# Substitutions in a minibinder against a TIGR00725 family protein

The binder covered a surface of the TIGR00725 family protein formed by a helix and neighbouring loops. The helix presented mostly nonpolar side chains with a lysine near one end, and one loop added tryptophan, isoleucine and proline. All structures and effects on binding were computed predictions, not measurements.

Target sequence: MQIGVIGAARASEEEYRRAVKVGELIARAGAVLICGGLEGVMEAASLGAKRAGGRRVGIIPGYEKRDANPYVDIVIATGMGHARNAIVAASSDALIAIGGEMGTLSEIAFALKLGKKVVGLETWDIPGVIRVKTPEEAVKIAIS

Starting binder sequence: SVPRARREFEQLRNAMGVARDLLNEDVEEGKVGTEQFALMVGVARVILKQMRKRAEMLEGDKEVERTVKEAEELVKYFESLQ

Co-folded model of the target and the binder:
């Protein structure tokens, strides 16, 4: 099972801590973390998954593998810029959106278009997104 | 702040472009009236609401005003198809 995590490249301290917990719980569930491979929420989720011994795939917008955050396990350098968000959504069985960052709205749009389950942890009130308040609820719903 | 609002507005403009393209695909594929189409229209409405909020902080910027107006017409168009 492959679970996508999306969120701000500039995460608040609270968003970062929640993303670390989400990543940890994904790995403990035996699922693979899929993310955009960069900073903020993506980095925090990768750190949490790494600490729990899980696999972490970072799908980055540029050409250079070294641009990925240090906690990604497998780096896919796409060179596709923003279009790489469609790959993140398509590669995920479900997605967890963390926080209300404006940049995540396009990833949510791709996920909903593809009929993917999207769980929102402290996210916008968006039709089709299942909103929750805790990392535990988010992962439980995403893997169910 | 004005710099933060401008950065966020650009992110929202990009997200609306994505939503427009996905909604146009749905129309071309004959999916108007599906639950998926309605969900995507809902996403576009949320994006527009957030664009308007940032535009208030960017008052006087004619490109911002034009972009919001275009987004309003876009959302209105897709809503009319439901």
């Amino acid at each position: 099972m492959q679970i996508g995590v999306i969120g701000a490249a500039r995460a608040s301290e609270e968003e970062y801590r929640r993303a670390v917990k989400v990543g940890e719980l994904i790995a403990r569930a035996g699922a693979v973390l899929i993310c955009g491979g960069l900073e903020g929420v993506m980095e925090a989720a990768s750190l949490g998954a790494k600490r729990a011994g899980g696999r972490r795939v970072g799908i980055i917008p540029g050409y250079e593998k070294r641009d990925a955050n240090p906690y990604v396990d497998i780096v896919i350098a796409t060179g596709m810029g923003h279009a790489r968000n469609a790959i993140v959504a398509a590669s995920s069985d479900a997605l967890i959106a963390i926080g209300g960052e404006m940049g995540t709205l396009s990833e949510i749009a791709f996920a909903l278009k593809l009929g993917k389950k999207v769980v929102g942890l402290e996210t916008w009130d968006i039709p089709g997104v299942i909103r929750v308040k805790t990392p535990e609820e988010a992962v439980k719903i995403a893997i169910s | 702040s004005v710099p933060r609002a401008r950065r966020e507005f650009e992110q929202l403009r990009n997200a609306m472009g994505v939503a427009r393209d996905l909604l146009n695909e749905d129309v071309e594929e004959g999916k108007v009236g599906t639950e998926q189409f309605a969900l995507m229209v809902g996403v576009a409405r949320v994006i527009l609401k957030q664009m308007r909020k940032r535009a208030e902080m960017l008052e006087g910027d004619k490109e911002v005003e034009r972009t919001v107006k275009e987004a309003e017409e876009l959302v209105k168009y897709f809503e009319s198809l439901q």

Each step modified the running best, initially the starting design. Substitutions were always in the 82-residue binder, and residues with higher numbers belong to the target.

## Around target M102

Step 1 substituted Q to E at position 50, in helix 2, where the glutamine lay against target M102 and W124. In silico, the variant's affinity was on par with the running best, and it was not kept. E50 touched only W124, and binder M40 lost target L112, suggesting that neither lost contact was decisive.

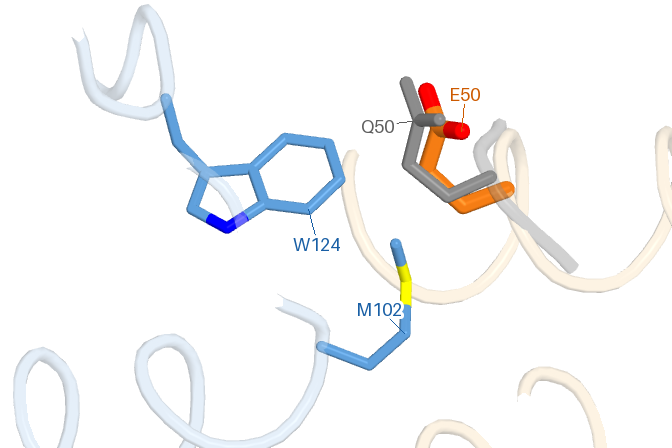
Q to E at position 50 beside target M102 and W124, with the old side chain gray, the new one orange and target residues blue. The close-ups each come from a single predicted structure, whose polar contacts are dashed; the description keeps to bonds found in a majority of the models.

Step 2 changed Q to E at position 11, a helix 1 residue resting on target M102. The predicted effect on binding was neutral, and the glutamine stayed. E11 still touched M102, and its proximity to the like charge of target E101 apparently cost little.

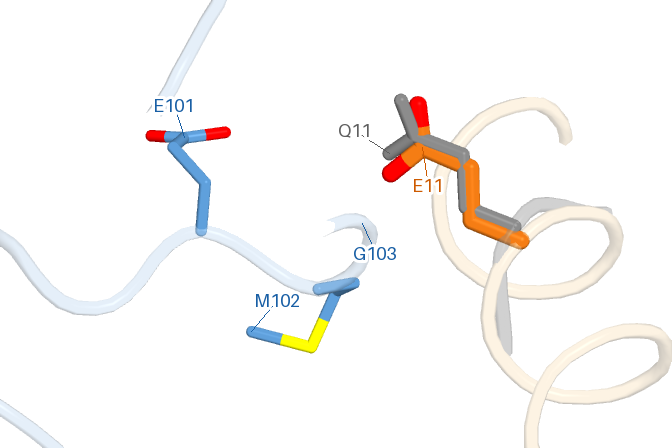
Q to E at position 11, with target E101, M102 and G103.

## Along the target helix

Step 3 substituted M to L at position 40, in helix 2, where methionine contacted target A109, L112 and K113. Binding was predicted to be greatly improved, and this variant became the running best. L40 retained A109 and K113, while binder L39 picked up L112. The shorter, less flexible leucine may have let the helices seat together better.

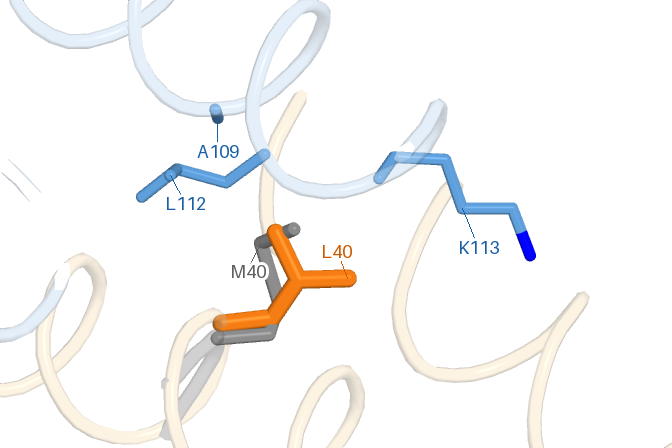
M to L at position 40, with target A109, L112 and K113.

Step 4 changed D to L at position 26, in helix 1, where aspartate lay against target K113 and formed a salt bridge with it. With leucine in place, the modelled binder appeared to match the running best, which was retained. L26 still touched K113, and binder K31 no longer sat near that like charge. Nonpolar contact with the lysine's carbon chain plausibly offset the lost salt bridge.

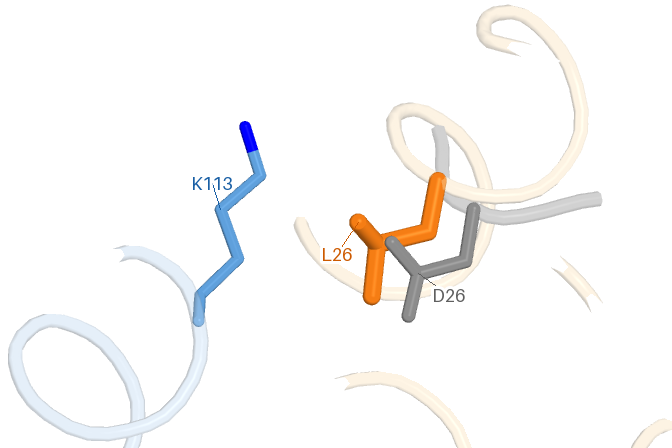
D to L at position 26, with target K113.

Step 5 substituted L to M at position 12, a helix 1 contact for target M102. In silico, affinity declined relative to the running best, so the leucine stayed. M12 also touched M102, and binder Q50 regained contact with it. These contacts did not explain the decline.

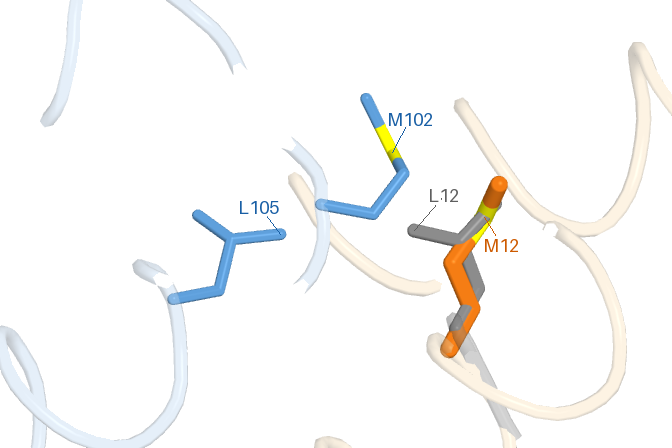
L to M at position 12, with target M102 and L105.

## Between the target helix and its loops

Step 6 changed V to N at position 46, in helix 2, where valine met target I126. The computed effect was a reduction in binding, and the substitution was dropped. N46 still reached I126, but a polar amide was probably a poorer partner for that hydrocarbon side chain.

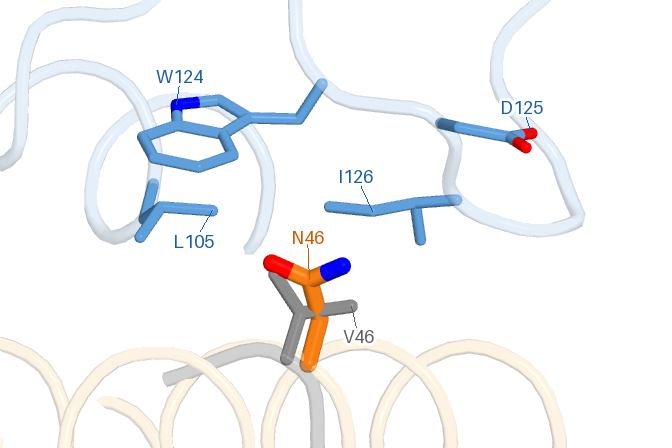
V to N at position 46, with target L105, W124, D125 and I126.

Step 7 combined L to Y at position 22 with Q to W at position 36. L22, in helix 1, had nestled against target A109, F110 and K113, while Q36, in helix 2, touched K113. Predicted binding was greatly weakened, and the pair was discarded. The variant could not be placed reliably on the target. Either aromatic ring might have crowded the interface, but this step did not separate their effects.

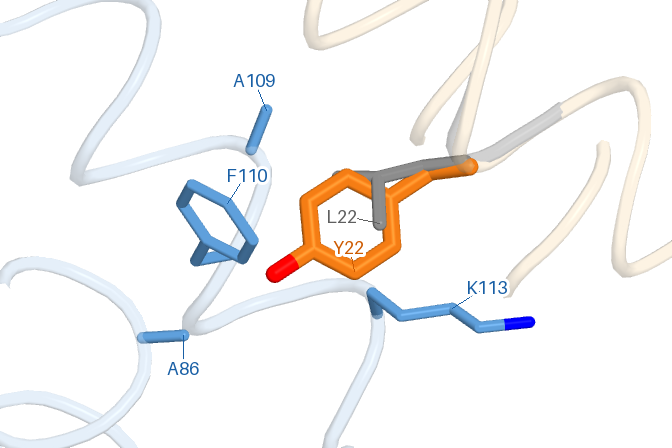
L to Y at position 22, overlaid on the earlier design's pose, with target A86, A109, F110 and K113.

Step 8 substituted Q to M at position 36, again replacing the glutamine beside target K113. With methionine in place, the modelled binder fell far short of the running best and was set aside. M36 touched L112 and K113, but binder E29 lost its salt bridge to K113 and binder L39 lost L112. The new contact may have come at the expense of its neighbours.

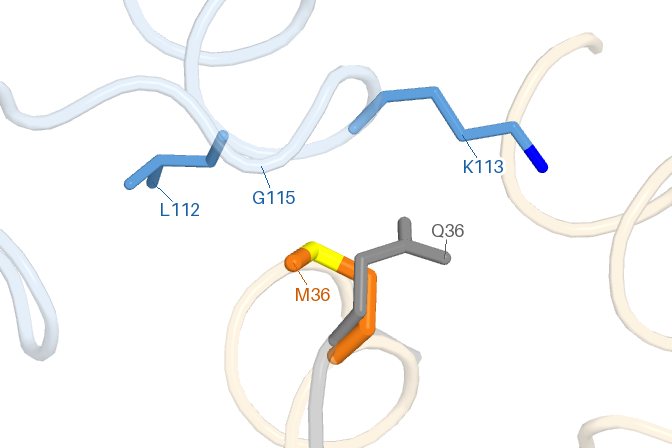
Q to M at position 36, with target L112, K113 and G115.

Step 9 paired D to L at position 26 with V to L at position 43. D26 had formed a salt bridge with target K113, while V43, in helix 2, only grazed L105, A109, L112 and I126. In silico, affinity improved over the running best, and both substitutions were carried forward. L26 lay against K113, and L43 settled onto A109 and L112. Because the position 26 substitution alone had been neutral, the gain probably came from the larger side chain filling space at position 43, though the two may have cooperated.

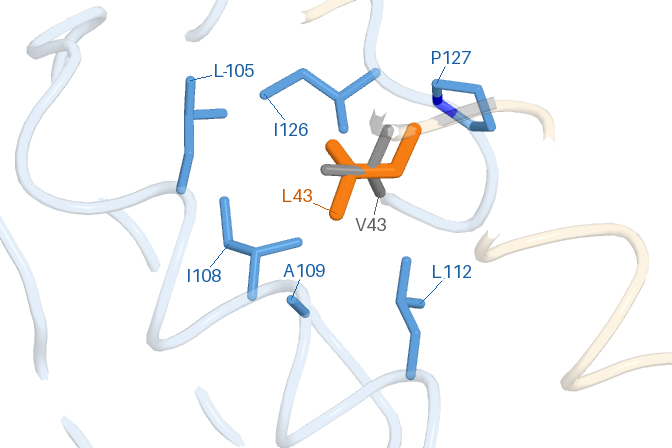
V to L at position 43, with target L105, I108, A109, L112, I126 and P127.

Step 10 changed A to L at position 15, in helix 1, where alanine touched target L105. The predicted effect on binding was a large reduction, and the alanine was retained. L15 reached M102, L105 and S106, while binder V18 lost S106 and binder V46 lost W124. The added bulk likely wedged apart a close-fitting region.

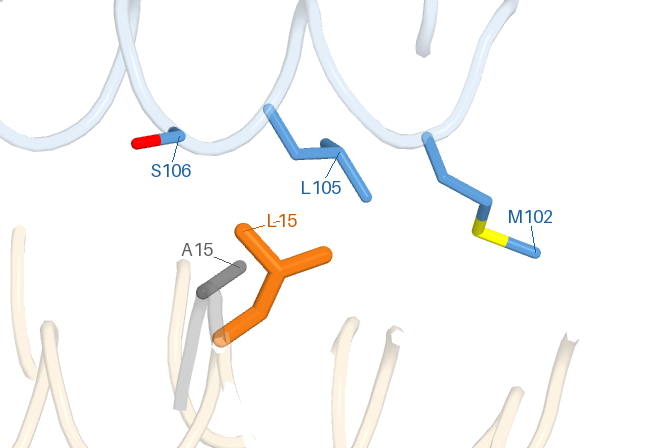
A to L at position 15, with target M102, L105 and S106.

Step 11 combined L to W at position 26 with V to Y at position 46. L26 had contacted target K113, and V46 now rested on W124 and P127. Binding was computed to be much weaker, and neither substitution was kept. W26 touched K113 and Y46 met L105, I126 and P127, but binder E29 and L40 lost their interactions with K113, and binder Q50 lost W124. One or both rings may have displaced the surrounding side chains.

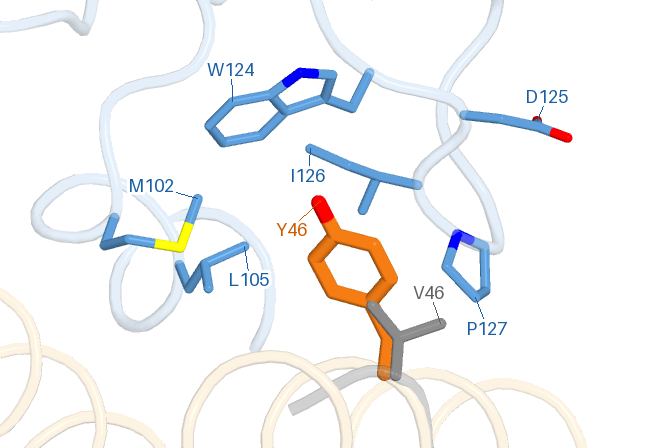
V to Y at position 46, with target residues including L105, W124, I126 and P127.

## Around target A109 and K113

Step 12 substituted L to F at position 22, where leucine contacted target A109, F110 and K113. With phenylalanine in place, the modelled binder appeared to underperform the running best and was not adopted. F22 kept the same partners, but the contacts around it shifted, and the salt bridge from binder E29 to K113 disappeared. The site seemed to accommodate leucine more easily than a rigid ring.

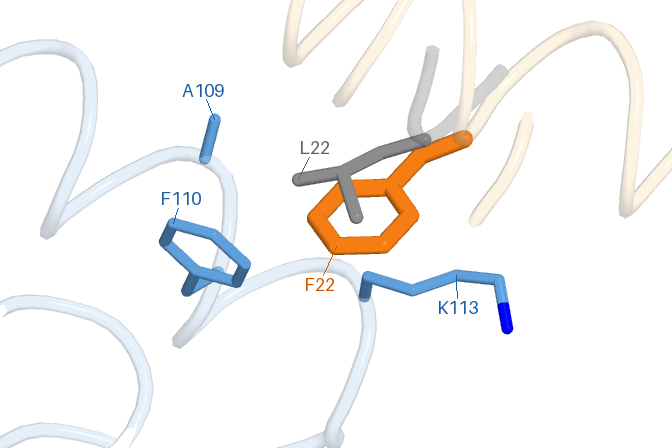
L to F at position 22, with target A109, F110 and K113.

Step 13 changed L to G at position 43, removing the side chain that lay on target A109 and L112. In silico, affinity declined sharply, and the leucine stayed. No dependable bound arrangement emerged. Glycine presumably left a cavity and may also have destabilised helix 2.

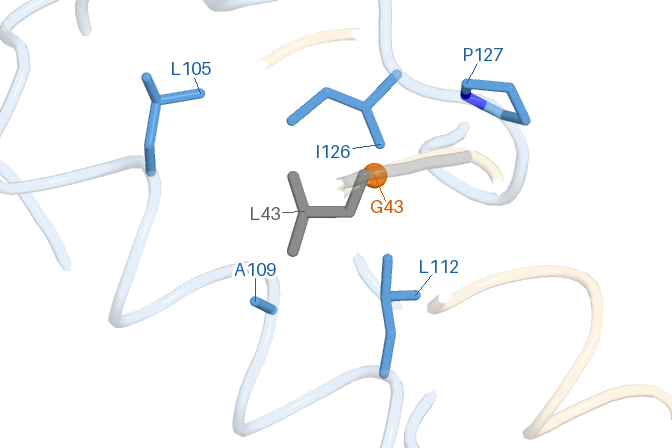
L to G at position 43, with target L105, A109, L112, I126 and P127.

Step 14 substituted L to R at position 22, the leucine facing target A109, F110 and K113. The expected effect was a large loss of binding, and the variant was rejected. Its placement on the target was too uncertain to assign contacts. Arginine probably fared poorly because it brought a long, positively charged side chain to a nonpolar patch beside a lysine.

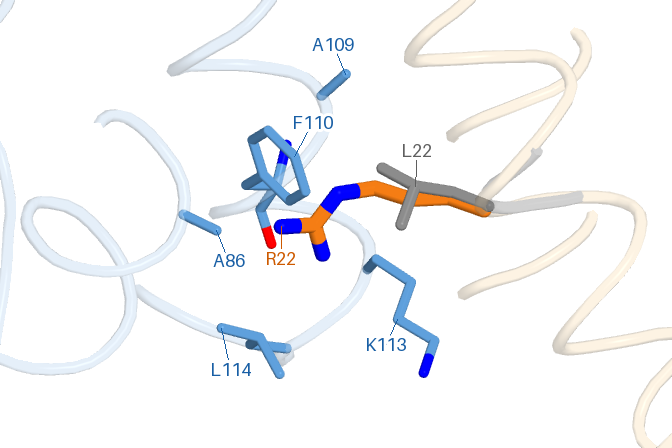
L to R at position 22, overlaid on the earlier design's pose, with target A86, A109, F110, K113 and L114.

Step 15 changed L to Y at position 26, where leucine lay along target K113. Predicted binding was much weaker than for the running best, so leucine was retained. Y26 touched K113 and formed a hydrogen bond to its backbone, but binder E29 lost its salt bridge and binder L39 lost L112. The new bond apparently did not repay the disturbance caused by the ring.

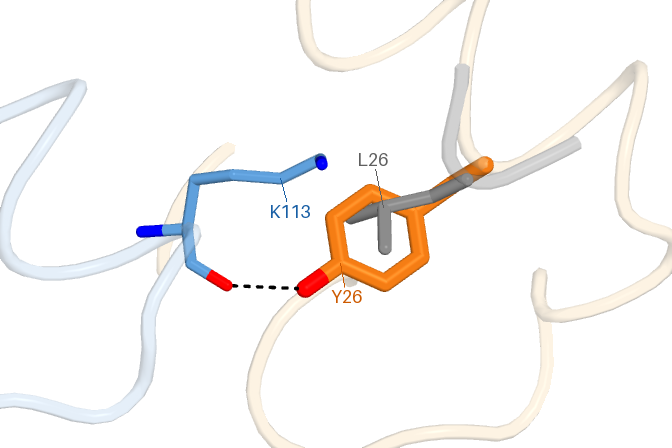
L to Y at position 26, with target K113.

## Binder helix 2 near target P127 and L105

Step 16 substituted L to N at position 39, where leucine contacted target L112, P127 and G128. With asparagine in place, the binder was predicted to outbind the running best and replaced it. N39 kept L112 and P127. Among other shifts, binder Q36 gained G115, and binder V46 exchanged W124 for I126. A small polar residue may have suited this edge of the interface, although the contacts gave no clear cause.

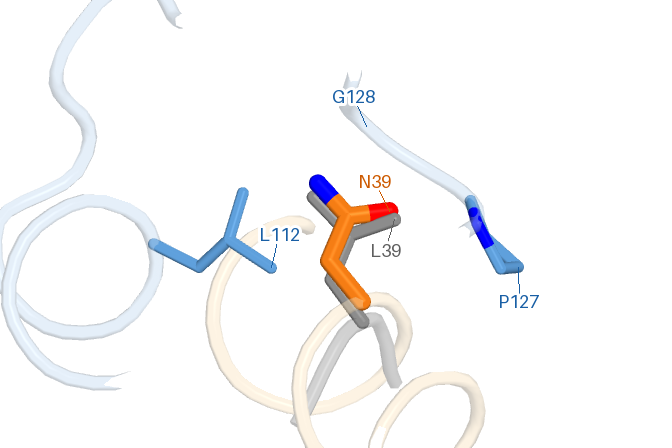
L to N at position 39, with target L112, P127 and G128.

Step 17 changed G to E at position 42, where glycine made only glancing contact with target P127. In silico, affinity fell far below that of the running best, and the glycine stayed. E42 pressed against P127, while binder E25 lost its packing against K113. Holding a charged group against the proline ring, with less access to water, was a plausible penalty.

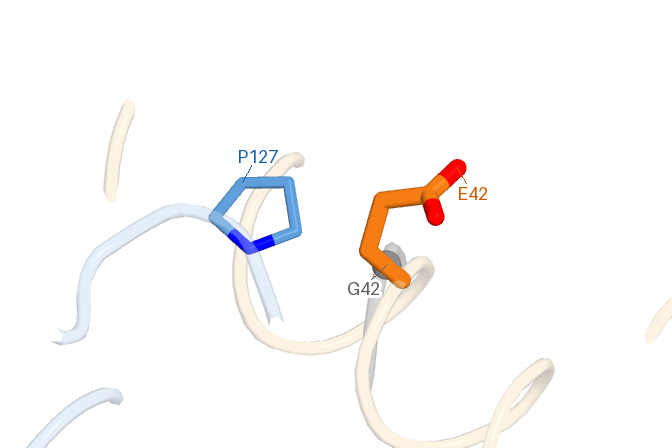
G to E at position 42, with target P127.

Step 18 substituted I to V at position 47, where isoleucine scarcely reached target L105. The computed effect on binding was neutral, leaving the running best unchanged. V47 contacted L105, and binder L43 gained I108. Either branched nonpolar side chain seemed adequate here.

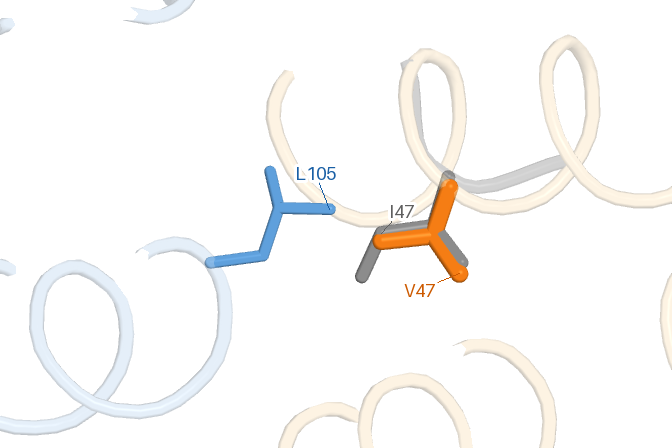
I to V at position 47, with target L105.

## The whole interface

The overall best design came from step 16 and was predicted to bind far better than the starting design. It carried D to L at position 26, L to N at position 39, M to L at position 40 and V to L at position 43.

Final binder sequence: SVPRARREFEQLRNAMGVARDLLNELVEEGKVGTEQFANLVGLARVILKQMRKRAEMLEGDKEVERTVKEAEELVKYFESLQ

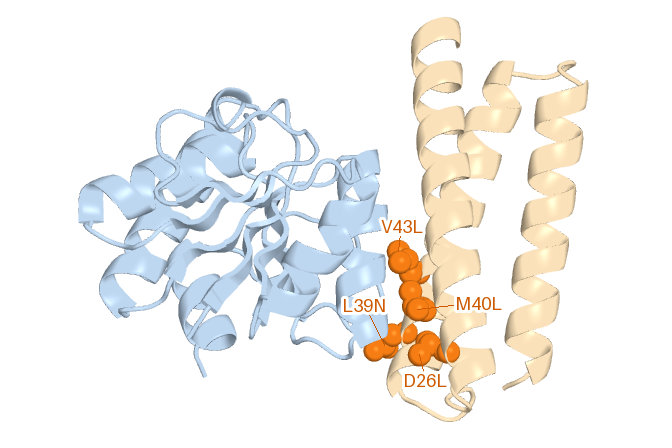
The final complex, with the target pale blue, the binder pale orange and side chains that differ from the start shown as orange spheres.

The predictions favored a core of leucines at binder positions 22, 40 and 43, together covering target A109, F110, L112 and K113. Around K113, the best design placed salt bridges from E25 and E29, glutamine at position 36 and leucine at position 26, where aspartate had done about as well. Binder E8, Q11 and L12 covered target M102, with leucine preferred to methionine at position 12. Facing the target loop, the preferred residues were asparagine at position 39, glycine at 42 and valine at 46. Positions 11, 47 and 50 tolerated the conservative substitutions tried.

The predictions disfavored aromatic rings at positions 22 and 26, extra bulk at 15, arginine at 22, methionine at 36, glutamate at 42, glycine at 43 and a polar amide at 46. Overall, they favored medium-sized aliphatic side chains at the centre, small residues where the surfaces ran close, and polar or charged residues at the rim.